# Side-chain changes in a minibinder against a bacterial ABM domain

The binder covers a surface of a bacterial ABM domain-containing protein formed by a helical region, a neighbouring strand and the loop between them. All structures and binding outcomes here are model predictions, and none was measured.

Target sequence: MYTLVATIKLHPGHRDEFIKASRGDATGSIHHEPGCVRFDLLENPTDTNMFYLIEAYENEAAFDAHLNTPHFFRWRDTVTPWFVEPPQVVFMNSLFPTDPVWRHEKKALVKHIPI

Starting binder, 71 residues: LPLGEEGTERITSRKWLIELKFRIDDDGEPWVVLGYRRKDDPVVRLIFVKPEEDPEKYRRLLEHVRELMRQ

Co-folded model of the target and the binder:
Amino acid sequence: MYTLVATIKLHPGHRDEFIKASRGDATGSIHHEPGCVRFDLLENPTDTNMFYLIEAYENEAAFDAHLNTPHFFRWRDTVTPWFVEPPQVVFMNSLFPTDPVWRHEKKALVKHIPI
Amino acid sequence: LPLGEEGTERITSRKWLIELKFRIDDDGEPWVVLGYRRKDDPVVRLIFVKPEEDPEKYRRLLEHVRELMRQ
Repeated sequence: MYTLVATIKLHPGHRDEFIKASRGDATGSIHHEPGCVRFDLLENPTDTNMFYLIEAYENEAAFDAHLNTPHFFRWRDTVTPWFVEPPQVVFMNSLFPTDPVWRHEKKALVKHIPI
Repeated sequence: LPLGEEGTERITSRKWLIELKFRIDDDGEPWVVLGYRRKDDPVVRLIFVKPEEDPEKYRRLLEHVRELMRQ
């Protein structure tokens, strides 16, 4: 899988709104993008203005398709004014679990995460 | 690339890998993603701009790209 970890630092006072917007992007990605197999939202336990996104895609083209979705555009437009600095992203290739396991686990995400 | 076209420009300088993605959103508005990293650092920095909404931010983004190209 084509994977990434994004680190996002916000100006104070936007935590709850950022979580709401990012859940919208996460749910949209899981339900409407066949090429997105994982989308996790995490916060730093000691700095509530720092967040992490863990995302997994079939390939780079699937990540590019994510950047062309209505749920990404809503997220981008909502959260960009709150960035202290540009988001920092590390792109990786998954080594474990295998791709069929990633695709299998996505079925549970689609089933259990409401639209 | 002209703002009315989608595409990706990849630029390499001595120290930097630079990628400009030119996109059109679902309302027909052009927007740009700058992704850049040092060659010795896996961390990519991302900047989003809508050139028609914030032309000054777009001008500064292009100046930033030119500065990275000099490094």

Each variant is compared with the working design, the best so far, which is initially the starting binder. Changes are always in the binder, and the residues they contact belong to the target.

## 1. K21E + D26F + P42I + V44L

Binder K21 forms a salt bridge with target D64, D26 rests on F73, and P42 grazes V89 and V90. V44 pairs its backbone with V89 and lies against F91. The variant comes out far behind in the prediction, with no reliable placement on the target. E21 may be repelled by target E60 and D64, though any of the changes could contribute.

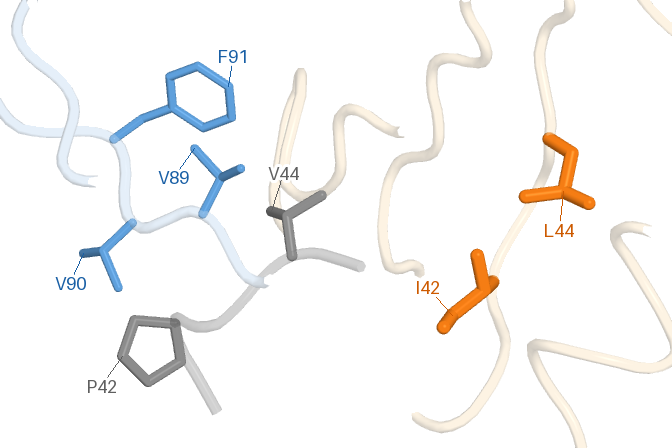
V44L and P42I near target V89, V90 and F91, overlaid on the working design's pose, with old side chains gray, new ones orange and target residues blue. Only one of the repeated predictions is pictured each time, with dashes for its possible hydrogen bonds; the discussion ignores those that don't recur across predictions.

## 2. V43A + L46I + F48L + K50N

V43 touches target Q88, while L46 hydrogen-bonds to the P87 backbone and contacts V89. F48 sits against F72, R76 and F83, and K50 pairs with D77. Predicted affinity is far lower, and the binding mode is uncertain. Losing an aromatic ring and a salt bridge together is a plausible cause.

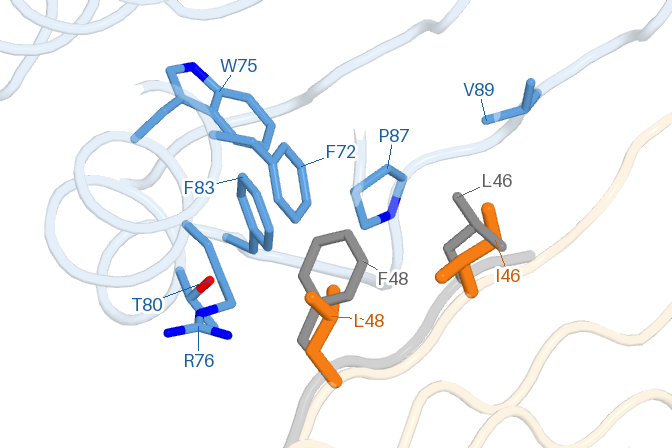
F48L and L46I near target F72, R76, F83 and V89, overlaid on the working design's pose.

## 3. K21R + D25F + V43L + L46T

D25 lies on target F73 and forms a salt bridge with R76. K21, V43 and L46 meet D64, Q88 and V89, respectively. The variant scores far below the working design and has no dependable pose. F25 cannot make the salt bridge and T46 offers less nonpolar surface, either of which may matter.

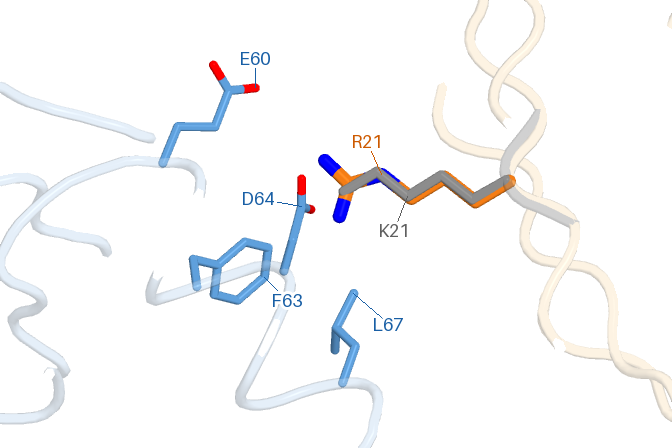
K21R near target E60, F63, D64 and L67, overlaid on the working design's pose.

## 4. K21F + V44I + L46F + F48Q

These changes replace the partner of target D64, both residues paired with the P87 and V89 backbones, and the ring against F72 and F83. The variant falls far behind in the prediction, and its position is unresolved. Polar glutamine probably suits that aromatic patch poorly, but its effect is not isolated.

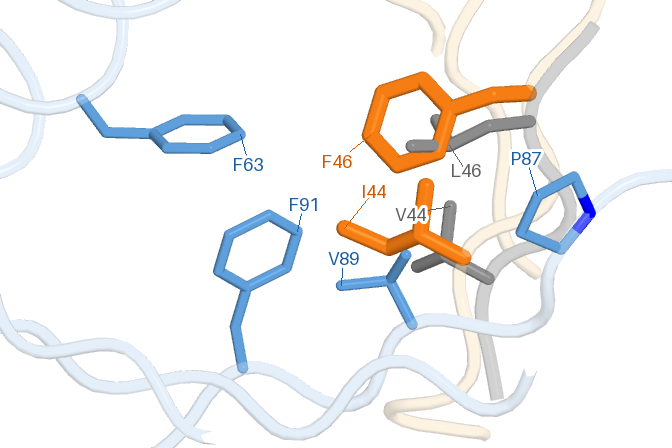
V44I and L46F with target F63, P87, V89 and F91.

## 5. D25T + I47E

D25 contacts target F73 and R76, and I47 rests on P86. Predicted affinity is lower. T25 and E47 still touch F73 and P86, but position 25 loses its salt bridge, and binder W31 and F48 lose R76 and F83, respectively. New salt bridges, from binder K21 to target E60 and binder E53 to target R76, apparently do not compensate.

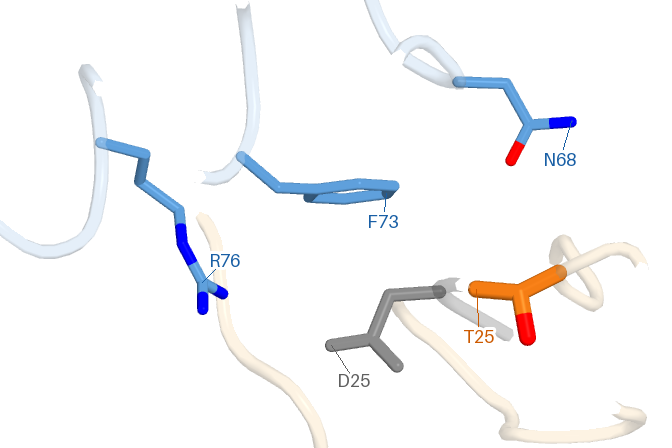
D25T with target N68, F73 and R76.

## 6. K21R + D25F

K21 and D25 make salt bridges with target D64 and R76. The variant scores far below the working design. R21 reaches both E60 and D64, while F25 keeps F73 but gives up R76. Binder D26 also leaves F73, and W31 leaves F72. Losing the acid at 25 may again be costly, although arginine could share the blame.

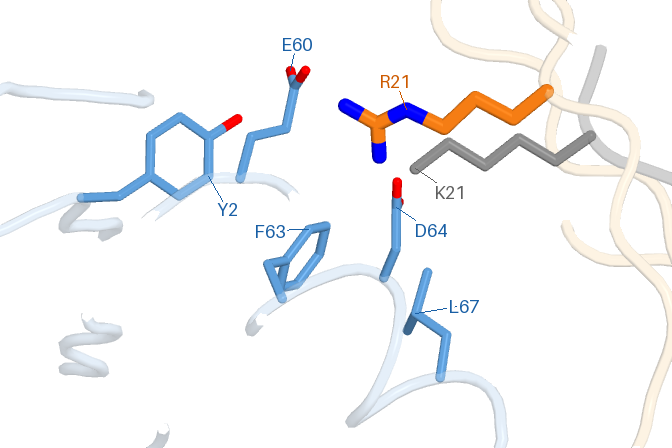
K21R with target E60, F63, D64 and L67.

## 7. D25Y + W31M + V43L + K50E

W31 spans target L67, F72, F73 and R76. D25 pairs with R76, K50 pairs with D77, and V43 touches Q88. Predicted affinity is much lower, and no trustworthy complex emerges. Both salt bridges become impossible and E50 would face another acid, which may explain the decline.

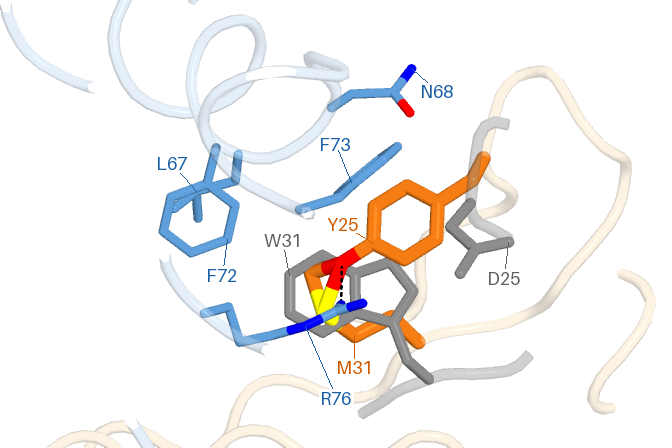
W31M and D25Y with target L67, F72, F73 and R76.

## 8. D26V + V44K

D26 touches target F73, and V44 pairs with V89 beside F91. The variant comes out behind in the prediction. The new residues retain these contacts, but binder D25 now lies near the like-charged D77. That repulsion, or a lysine on a nonpolar surface, may be unfavorable.

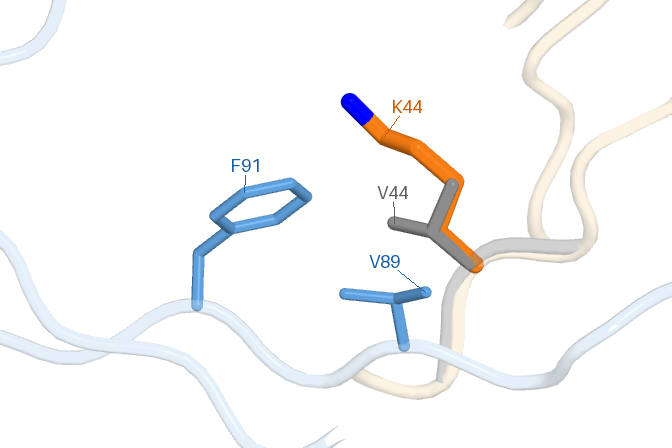
V44K with target V89 and F91.

## 9. P42W + V43L + R45Y + K50E

P42 and R45 only brush the target's strand and the loop before it, V43 meets Q88, and K50 pairs with D77. The variant scores far below the working design, without a credible pose. The charge reversal at 50 or crowding by the larger rings could be responsible.

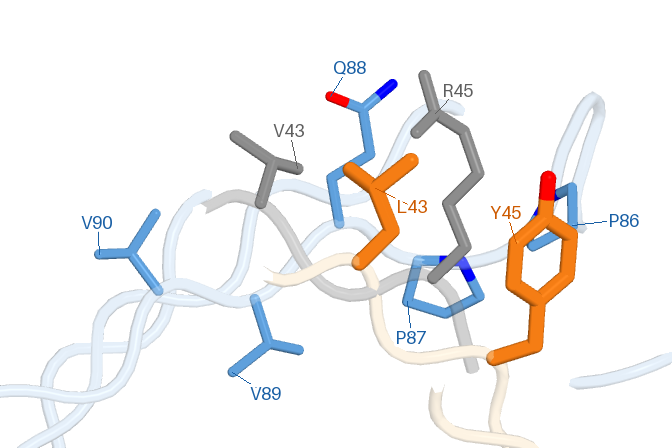
R45Y and V43L near target P86 through V90, overlaid on the working design's pose.

## 10. V43L + L46M

V43 contacts target Q88, and L46 contacts P87 and V89. Predicted affinity is lower. L43 and M46 keep the same partners, including the backbone hydrogen bond, so the contacts do not explain the result.

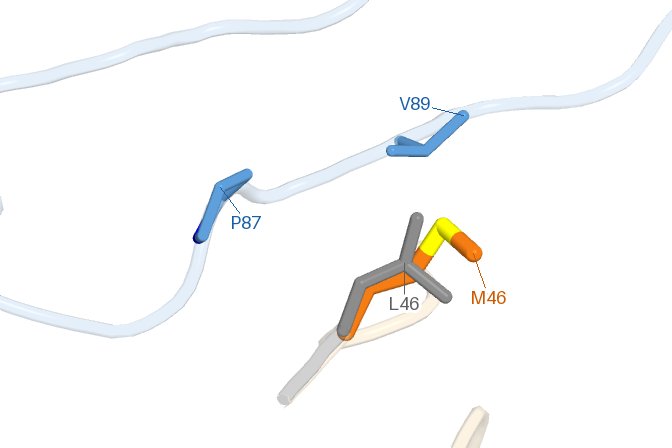
L46M with target P87 and V89.

## 11. K21L + D26A

K21 pairs with target D64, and D26 lies against F73. The variant finishes behind in the prediction. L21 only skims D64 and L67, A26 hardly reaches F73, and binder D25 approaches the acidic D77. The lost salt bridge and reduced packing probably account for this.

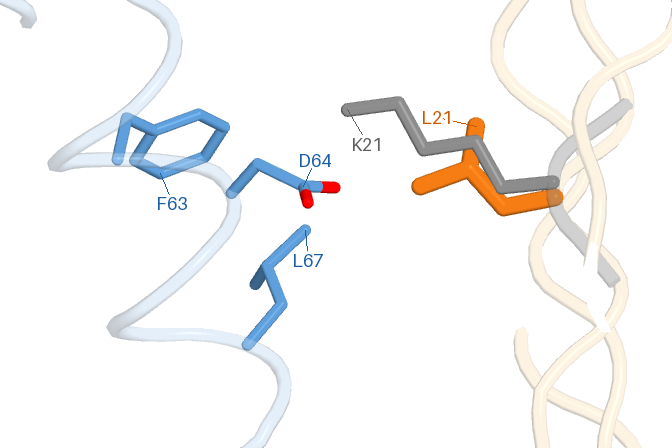
K21L with target F63, D64 and L67.

## 12. I24L + L46M

I24 grazes target N68, and L46 meets P87 and V89. The variant scores about level with the working design, which stays in place. L24 grazes F73, and M46 adds F63 to the earlier contacts. Methionine appears tolerated, suggesting that V43L was the liability in variant 10.

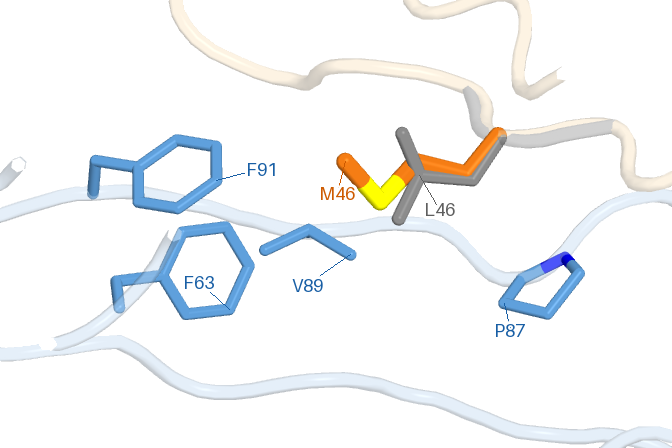
L46M with target F63, P87, V89 and F91.

## 13. R23H + D26E + F48Y + K50R

R23 brushes target D64, D26 touches F73, F48 contacts F72, R76 and F83, and K50 pairs with D77. Predicted affinity is far lower. H23 hydrogen-bonds to N68 and R50 keeps D77, but E26 shifts to P70, Y48 loses F83, and binder D25 loses its bridge to R76. These seemingly conservative changes may disturb the fit along the helical surface.

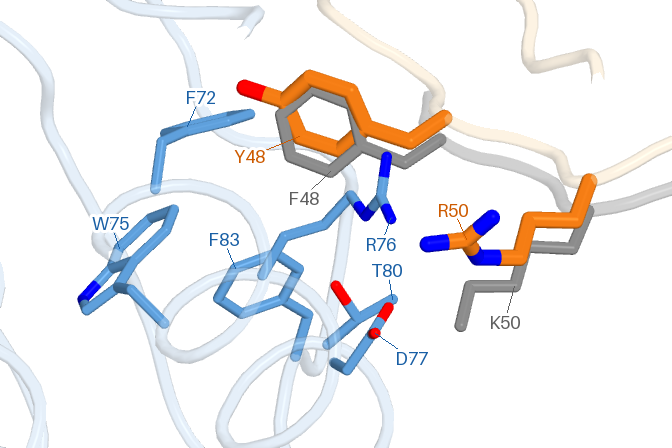
F48Y and K50R with target F72, R76, D77 and F83.

## 14. R45T + L46M

R45 makes only glancing contact with target P86, P87 and Q88, while L46 meets P87 and V89. The variant comes out ahead in the prediction and becomes the working design. T45 rests on P86 and hydrogen-bonds to Q88, M46 extends to F91, and binder V43 gains V90. Threonine favors strands and may tighten the pairing. Since L46M gave no gain in its other pairings, R45T is the likelier contributor, though it is not tested alone.

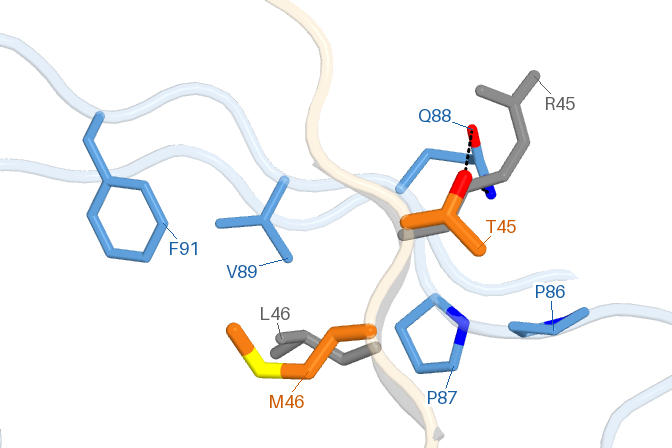
L46M and R45T with target P86, Q88, V89 and F91.

## 15. K15L + R23G + W31F + V33I

K15 and V33 have no persistent target contact, R23 grazes D64 and N68, and W31 spans L67, F72, F73 and R76. The variant scores above the working design and replaces it, retaining T45 and M46. F31 keeps only F73, but I33 and binder K21 now reach L67, and V44 packs against V89. L15 and G23 make no lasting contact. The smaller ring and larger neighbour may fit the helical surface better together, but no single change can be credited.

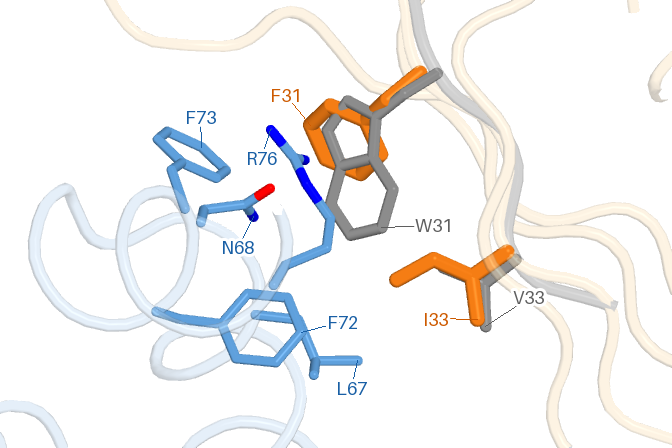
W31F and V33I with target L67, F72, F73 and R76.

## 16. D26S + M46F + I47L + F48Y

D26 touches target F73, M46 meets P87, V89 and F91, and I47 rests on P86. F48 lies against F72, W75, R76 and F83. Predicted affinity is far lower, so the working design stands. S26, F46 and L47 keep their partners, whereas Y48 hydrogen-bonds to R76 and loses F72, W75 and F83. As in variant 13, the hydroxyl may pull the ring from its aromatic neighbours.

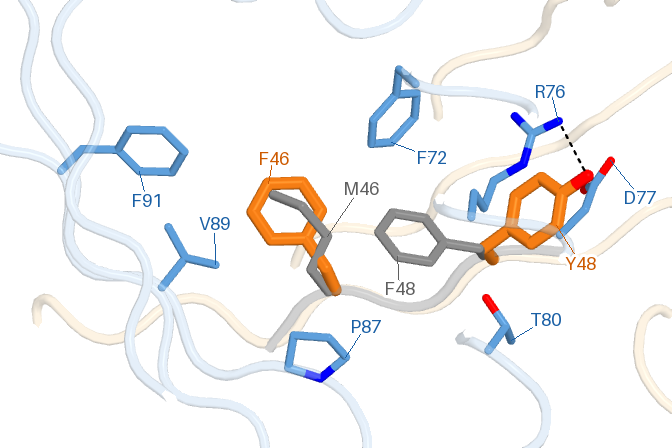
F48Y and M46F with target F72, R76, V89 and F91.

## What the predictions favor

The best design is variant 15, which carries K15L + R23G + W31F + V33I + R45T + L46M. It scores above the starting binder, and its interface is modelled with confidence.

Final binder: LPLGEEGTERITSRLWLIELKFGIDDDGEPFVILGYRRKDDPVVTMIFVKPEEDPEKYRRLLEHVRELMRQ

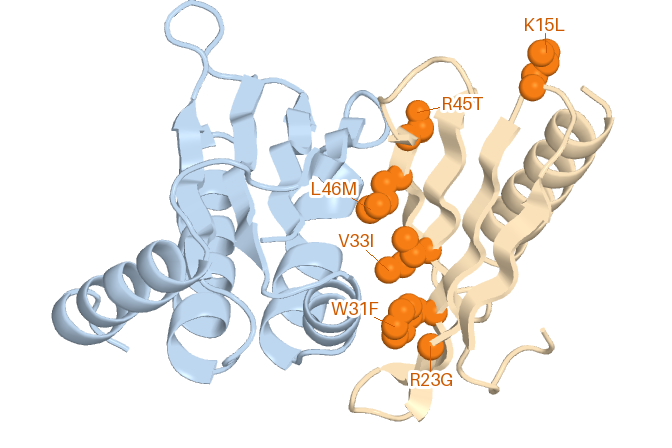
The final complex, with the target pale blue, the binder pale orange and side chains that differ from the start as orange spheres.

The predictions favor a binder strand whose backbone pairs with target P87 and V89 through positions 46 and 44. Valine at 43 and 44, threonine at 45, methionine or leucine at 46 and isoleucine at 47 suit this edge.

On the helical surface, they favor phenylalanine at binder position 48, among target F72, W75, R76 and F83, with F31 on target F73 and I33 on target L67. Binder K21, D25 and K50 supply opposite charges for target D64, R76 and D77, and D26 adds contact with F73.

Changes to avoid are those that remove these charges, put tyrosine or a non-aromatic residue at 48, or enlarge V43 or V44. Every such variant comes out behind in the prediction, even when it gains a salt bridge or hydrogen bond. Because changes always come in groups, these preferences remain inferences.